Researcher: The target is acetate-CoA ligase from Neisseria shayeganii, possibly just one domain of it: MIKVHKDGQYLIVHESTEQGHAKLGWNVVERDLPDEAEAMPLDPHKLGTAALKAELAARQIEVPEGAKKADLVALLEAALAAEGGGHD

The starting design is a 77-residue minibinder: MKKKKIDIAQVYRLVQRIYRRFYKMSPKTFLKILKALLEELEDIEKSNGSSPEVKKVKQLLEDLEEFFEDYAREKRR

Predicted complex (target, then binder):
């Protein structure tokens, strides 16, 4: 992974996207970052329905038709729990 | 009294996660995510107004959208 900077903002992105980011004005400030950079914690209860759907889509989790926010929160919480380690 | 309020900081963290992962996403999945996040920002603007934090996240999404358009152009030649 590489770290890029623009206008006081930092992102970690895959090196294959370096040139695309450079075209948009991002500058590489660090290289050879581990793929397992710590994921920032998310609180699903503080996301809206649209953002919950976005994260579920990024995880390839199907969203049921007519799902309520509580359903989306439960799905994302389950996914985060599986990601963060085993549950007894 | 606390209401279930969208936290712009959580949305920002989500956008940073998307930037890390989008290189391996299909174009269809990517566009779905982008549309959803722009919708989220509109909802935040309606309830909280346009804050500097909202503008920063919106700028990140606009950059990501522009990245995708350039990528799509290169694929078509």
């Amino acid at each position: 992974m590489i770290k890029v900077h623009k206008d006081g903002q930092y992102l970690i992105v895959h090196e294959s996207t370096e040139q695309g980011h450079a075209k948009l004005g991002w500058n590489v400030v660090e290289r050879d970052l581990p793929d397992e950079a710590e994921a920032m914690p998310l609180d699903p209860h503080k996301l809206g329905t649209a953002a919950l759907k976005a994260e579920l889509a990024a995880r390839q989790i199907e969203v049921p038709e007519g799902a309520k926010k509580a359903d989306l929160v439960a799905l994302l919480e389950a996914a985060l729990a599986a990601e963060g380690g085993g549950h007894d | 009294m606390k209401k279930k309020k969208i936290d712009i900081a959580q949305v920002y963290r989500l956008v940073q996660r998307i930037y890390r992962r989008f290189y391996k996403m299909s174009p269809k999945t990517f566009l779905k995510i982008l549309k959803a996040l722009l919708e989220e920002l509109e909802d935040i603007e309606k309830s909280n107004g346009s804050s500097p934090e909202v503008k920063k996240v919106k700028q990140l999404l606009e950059d990501l959208e522009e990245f995708f358009e350039d990528y799509a152009r290169e694929k078509r030649r």

Where does it sit?

Modeller: Its three helices meet the target's strand around L11, helices around H21 and A54, and the loop from D35 to G48. Structures and outcomes here are computed, not measured, with each effect coming from a comparison of predicted interfaces. Each candidate builds on the best design so far, the reference.

Researcher: Binder R20 grazes the target's loop near E38, A36 lies against target A50 and A54, and E66 against target L24. Is R20D/A36I/E66S predicted to hold the target more firmly?

Modeller: No, far less firmly. No reliable pose emerges. Aspartate may be repelled by that acidic loop, though the substitutions cannot be separated.

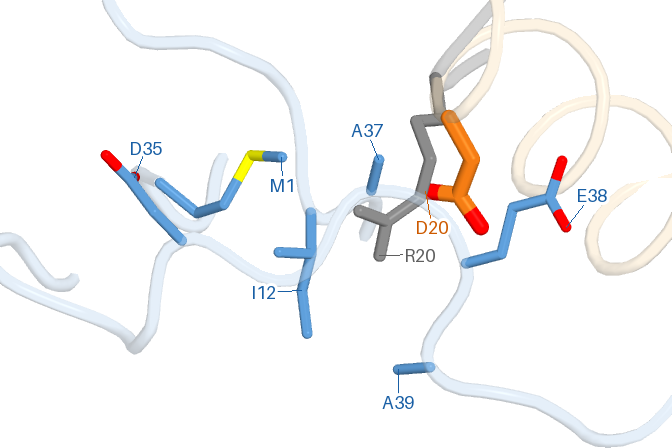
R20D near target D35, A37 and E38, with the old side chain gray, the new one orange and target residues blue. Each close-up shows one of several predicted models, with close polar atoms joined by dashes; the text goes by what most predictions agree on, which may be fewer bonds.

Researcher: Binder K5 brushes target K46, and I6 rests on target G48. What is the expected outcome of K5D/I6V?

Modeller: Likely improved, so both carry forward. V6 meets target L47, and binder E39 gains target A50. D5 still only skims target K46, but may relieve repulsion between the lysines.

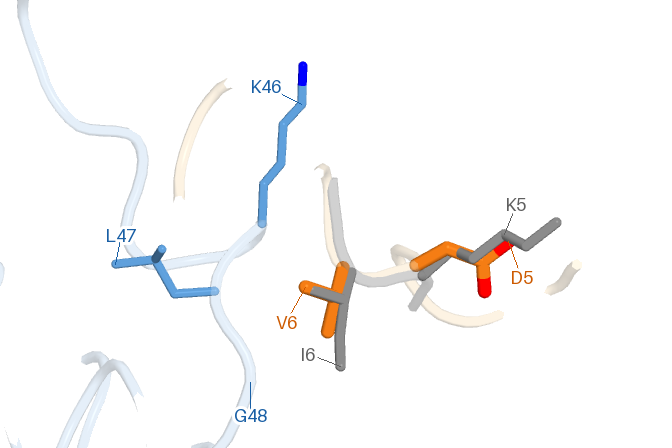
I6V and K5D beside target K46, L47 and G48.

Researcher: Binder Q10 nestles among target L42, D43, K46 and L47, hydrogen-bonding to D43's backbone, while Y23 touches target H14. Tag the prediction for Q10R/Y23F: better, worse or tie.

Modeller: Worse, by a lot, with no dependable placement. Arginine may be too long for glutamine's niche.

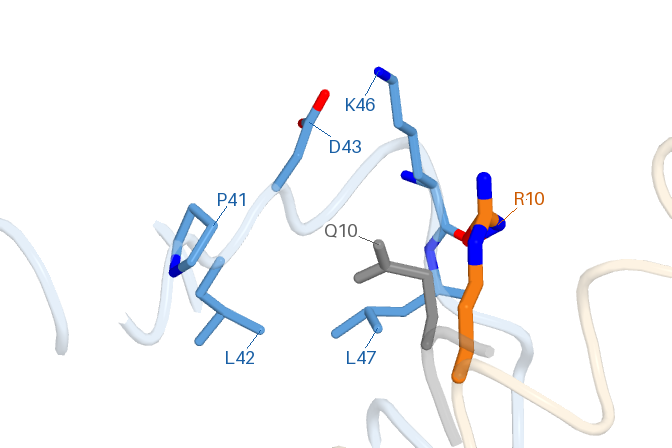
Q10R among target L42, D43, K46 and L47.

Researcher: Binder L14 contacts target L47, A51 and E55; Y19 covers target L11, V13 and H21; R20 hydrogen-bonds to the target backbone at A37 and E38. Does L14Y/Y19R/R20G push predicted affinity up or down?

Modeller: Sharply down, and the pose is uncertain. Disturbed hydrophobic packing and a helix loosened by glycine are both plausible causes.

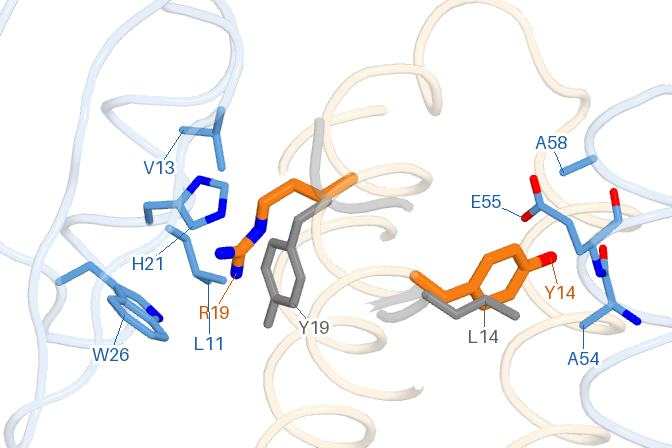
L14Y and Y19R, laid onto the earlier pose, near target L11, V13, H21 and E55.

Researcher: Binder D5 and M25 skim target K46 and A58 respectively, and D63 forms a salt bridge with target K6. Should D5W/M25W/D63N bind more firmly?

Modeller: No, less firmly in the prediction. W5 stays peripheral, W25 hydrogen-bonds to target A58's backbone, and N63 meets target L24. The cost may lie elsewhere: binder Q10 loses target L47, and E40 its backbone bond to target A51.

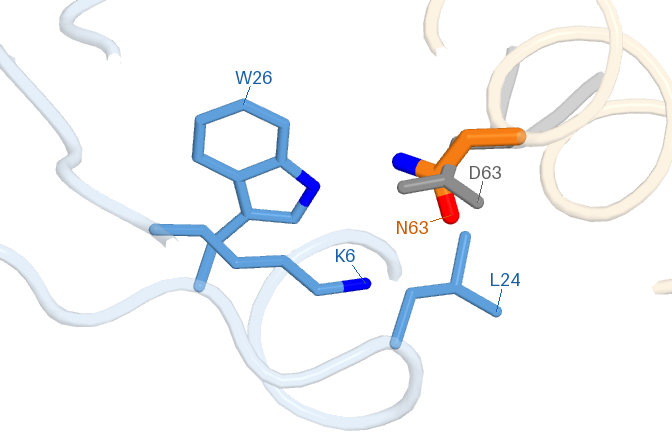
D63N near target K6, L24 and W26.

Researcher: Binder L14 sits against target L47, A51 and E55, I33 against target A54, A57 and A58, and L60 against target W26. What is expected of L14I/I33M/L60R?

Modeller: Likely severely impaired, without a trustworthy pose. These largely nonpolar contacts may tolerate new shapes or charge poorly.

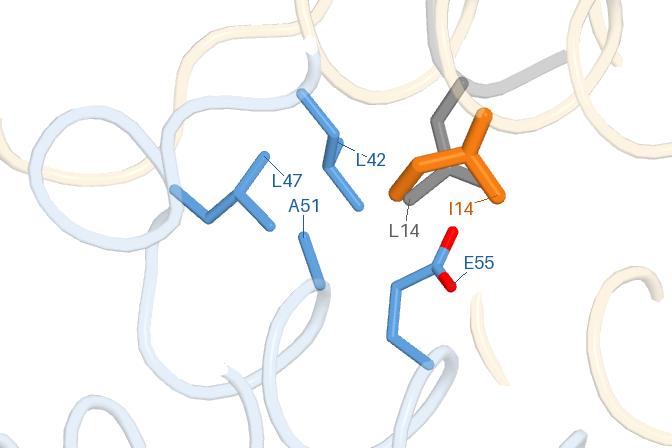
L14I beside target L42, L47, A51 and E55.

Researcher: Binder D7 pairs backbones with target K46, R13 touches target M40 and bonds to P41's backbone, and L60 meets target W26. Is D7A/R13S/L60F better, worse or a tie?

Modeller: Predicted far worse, with new contacts unresolved. Serine probably cannot match arginine's reach, although the other substitutions may contribute.

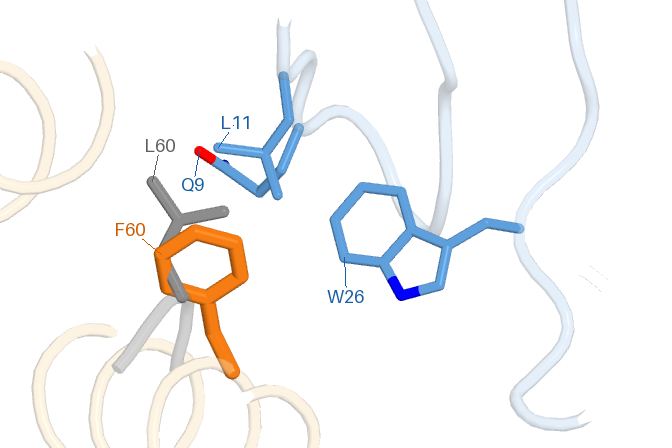
L60F near target Q9, L11 and W26.

Researcher: Binder M1 has no steady partner, A36 touches target A54, and E66 target L24. Which way does M1S/A36F/E66Q move computed affinity?

Modeller: Up, and this becomes the reference. F36 spans target K53 and A54, Q66 keeps target L24, and S1 stays free, though binder E39 loses target A50. The ring's broader cover may help, but its effect is not isolated.

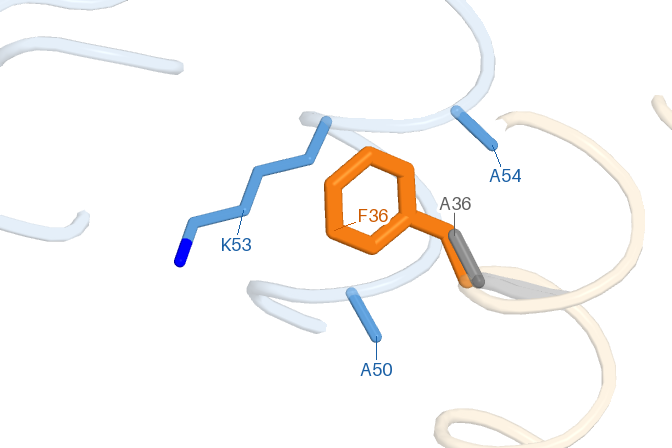
A36F beside target A50, K53 and A54.

Researcher: Binder R21 lies near the like charge of target R59, E40 hydrogen-bonds to the target backbone at G48, A50 and A51, and L60 touches target Q9 and W26. Is R21N/E40L/L60F expected to grip more firmly?

Modeller: No, much less firmly, and no convincing pose appears. Glutamate probably caps the exposed amides where that target helix begins, which leucine cannot do.

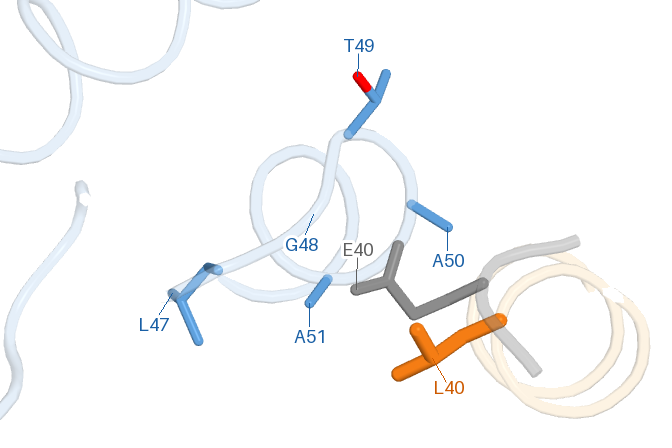
E40L near target G48, T49, A50 and A51.

Researcher: Binder R17 bonds to target M40's backbone and leans on L42, while E40 holds that helix start. Give the expected outcome of R17W/E40I.

Modeller: Likely greatly impaired. W17 meets target A58 and I40 target A50, but the old hydrogen bonds vanish, as do those from binder D7 and Q10. Nonpolar contact seems a poor replacement for these anchors.

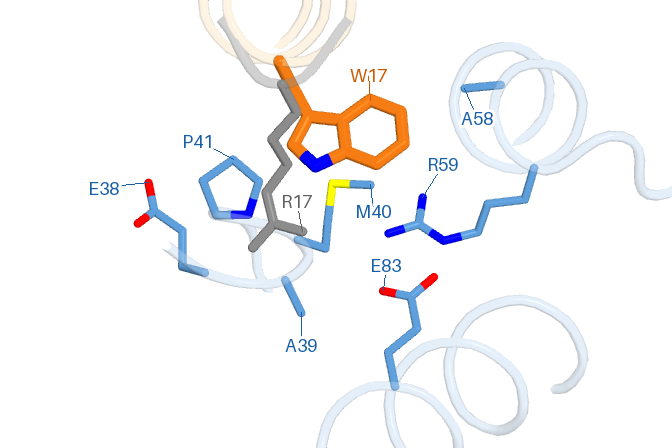
R17W with target M40, A58 and R59.

Researcher: Binder Y19 covers target L11, V13 and H21, T29 grazes target A57, A58 and Q60, and F67 lies on target T17, G20, H21 and L24. How would you tag Y19A/T29I/F67M?

Modeller: Worse, as modelled. M67 keeps the same partners and I29 meets target Q60, but A19 retains only target L11, and binder F22 loses target H21. Removing the tyrosine ring is the likeliest cost.

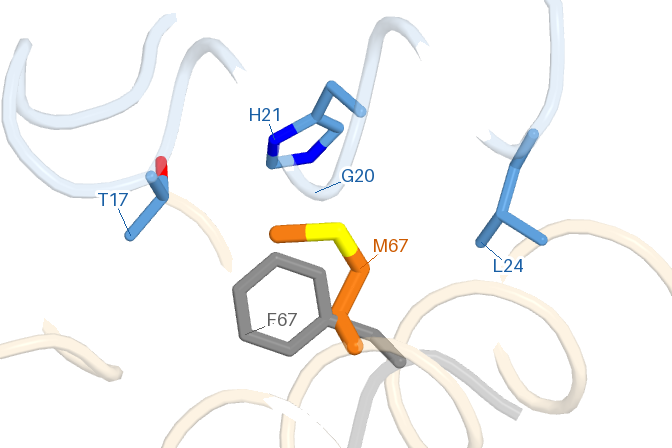
F67M against target T17, G20, H21 and L24.

Researcher: Binder D5 skims target H45 and K46, Q10 fits against target L42, D43 and K46, and R21 neighbours target R59. Does D5T/Q10E/R21L raise or lower predicted affinity?

Modeller: It lowers it steeply. T5 and L21 have no steady partners. E10 keeps the backbone bond to target D43 but rests only against K46, and binder R13 loses its bond to target P41. An acid beside D43 may unsettle the target loop's fit.

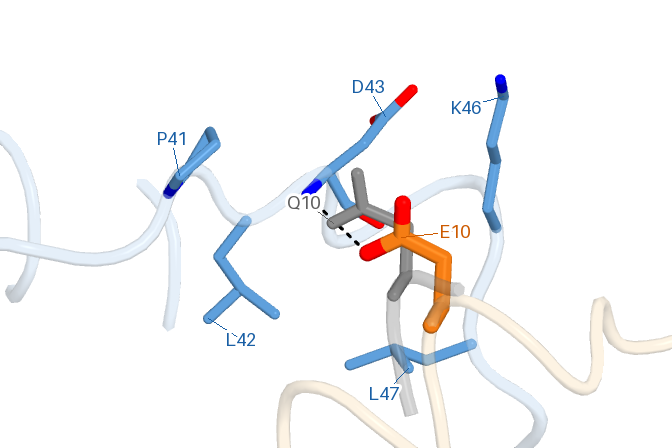
Q10E among target L42, D43 and K46.

Researcher: Binder I33 covers target A54, A57 and A58, K56 touches target Q9, and L60 target Q9 and W26. Would I33T/K56A/L60A hold more firmly?

Modeller: No, a weaker hold is predicted. T33 bonds to target A58's backbone but loses A57. A56 keeps target Q9, A60 keeps only target W26, and binder Y12 loses its bond to Q9. Smaller side chains probably give up useful packing.

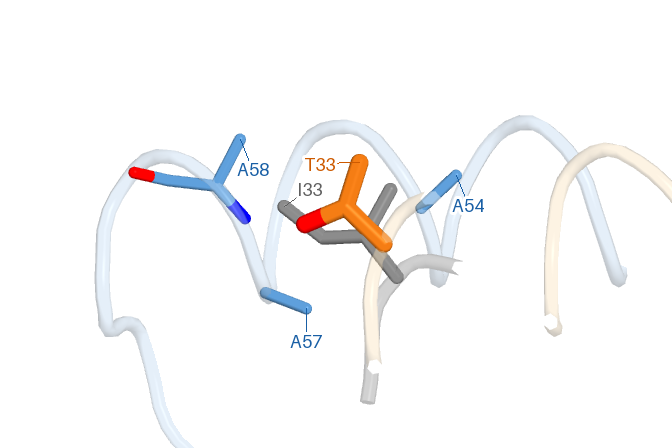
I33T beside target A54, A57 and A58.

Researcher: Binder Y19 lies on target L11, V13 and H21, R20 forms a salt bridge with target E38, and F36 covers target K53 and A54. What is the forecast for Y19F/R20A/F36T?

Modeller: Likely heavily impaired, with no settled pose. Losing the hydroxyl, the charge pair or the ring at position 36 could each matter.

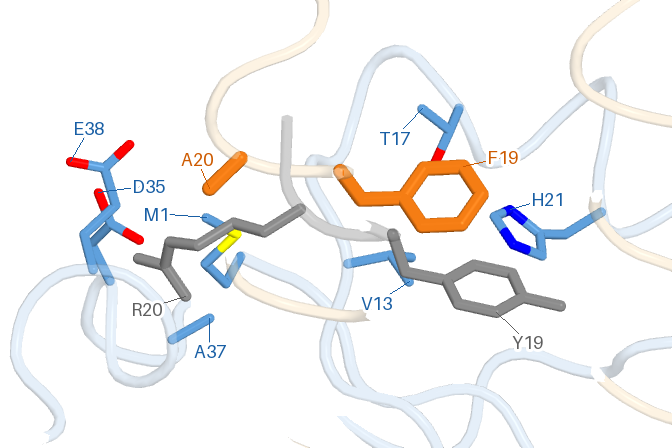
R20A and Y19F near target V13, H21 and E38.

Researcher: Binder N48 and K55 lack steady partners, while D63 pairs with target K6 and hydrogen-bonds to target W26. Better, worse or tie for N48Q/K55R/D63V?

Modeller: Predicted better, and all three carry forward. Q48 and R55 remain free, and V63 only brushes target L24 and W26, so local contacts do not explain it. Gains elsewhere might: binder R20 reaches target A39 and A37's backbone, and E39 regains target A50.

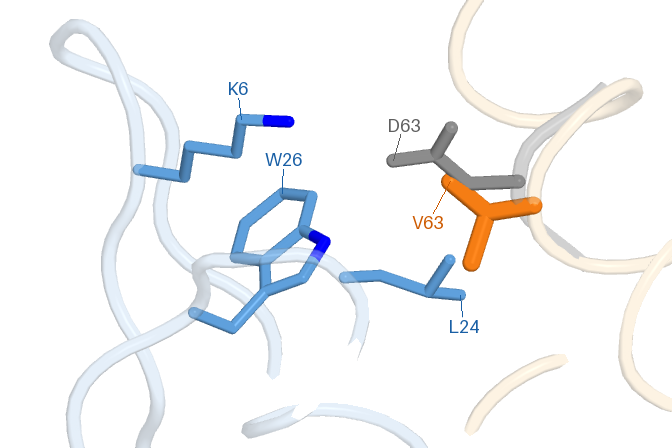
D63V near target K6, L24 and W26.

Researcher: Binder I8 and A72 make no steady contact, and Y19 covers target L11, V13 and H21. Does I8V/Y19Q/A72E send modelled affinity up or down?

Modeller: Far down. V8 and E72 stay unengaged, Q19 merely grazes target V13, and contacts along the target loop rearrange. Glutamine probably cannot replace the broad aromatic face.

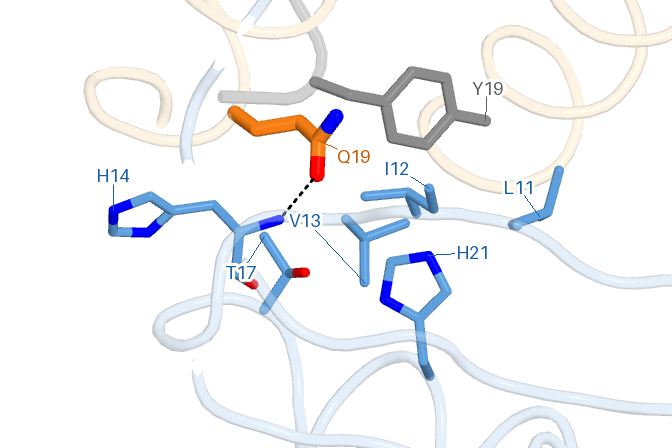
Y19Q beside target L11, V13 and H21.

Researcher: Binder R17 holds target M40 and L42, Y19 that same patch, and E39 target A50. Is firmer binding predicted for R17I/Y19Q/E39F?

Modeller: No, far weaker. I17 keeps target L42 without the backbone bond, Q19 shifts to target T17, and F39 hardly reaches target A50. This again suggests that the arginine and tyrosine matter.

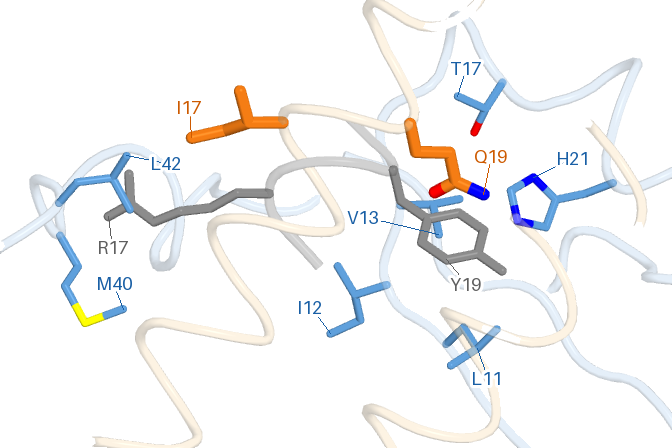
Y19Q and R17I with target V13, T17, M40 and L42.

Researcher: Binder R21 forms a salt bridge with target E55, L60 touches target W26, and F67 target T17, G20 and H21. What do you expect from R21H/L60W/F67Y?

Modeller: Likely strongly impaired. H21 grazes target A37, W60 meets target L11, and Y67 trades target T17 for L24. Binder Q10 loses much of its loop packing, suggesting that added bulk displaces the binder.

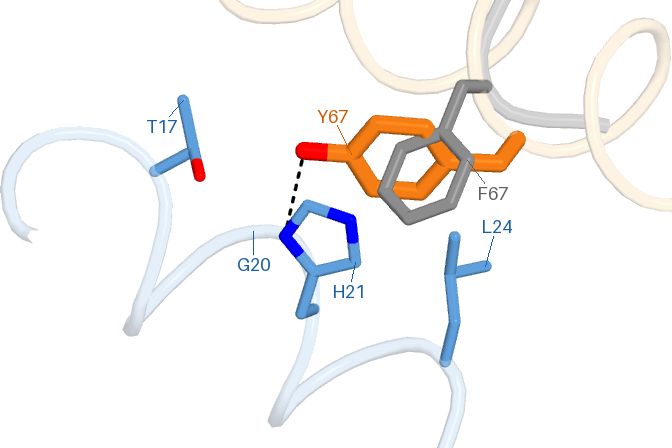
F67Y near target T17, G20, H21 and L24, with the old binder laid onto the new pose.

Researcher: Which design is best overall?

Modeller: The one combining K5D/I6V, M1S/A36F/E66Q and N48Q/K55R/D63V, predicted to be far better than the start and to have a confident interface: SKKKDVDIAQVYRLVQRIYRRFYKMSPKTFLKILKFLLEELEDIEKSQGSSPEVRKVKQLLEVLEQFFEDYAREKRR

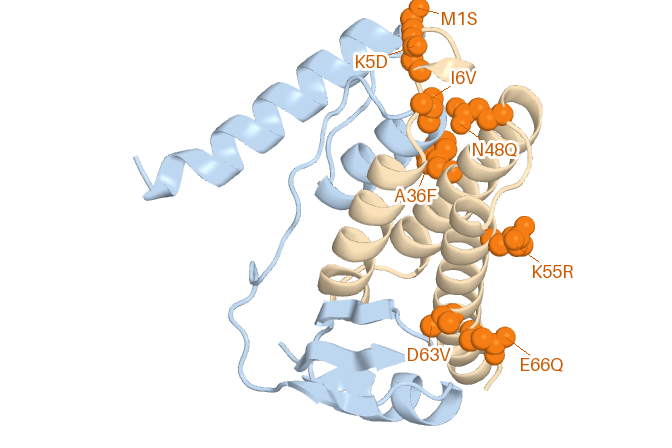
The final complex, with the target pale blue, the binder pale orange and side chains that differ from the start as orange spheres.

Researcher: What does this target want from a binder?

Modeller: The predictions favor polar side chains that reach its backbone: glutamine at binder position 10, arginines at 13, 17 and 20, and glutamate at 40. Around them, they favor tyrosine at 19, leucines at 14 and 60, isoleucine at 33, and phenylalanines at 36 and 67, covering the target's strand and helix faces. Valine is compatible with positions 6 and 63, and the salt bridge to target K6 appears dispensable.

They disfavor swapping the polar anchors for hydrophobic residues, placing acids at binder positions 10 or 20, removing the ring at 19, and resizing L60. Since every candidate combines substitutions, these single-position preferences remain inferences.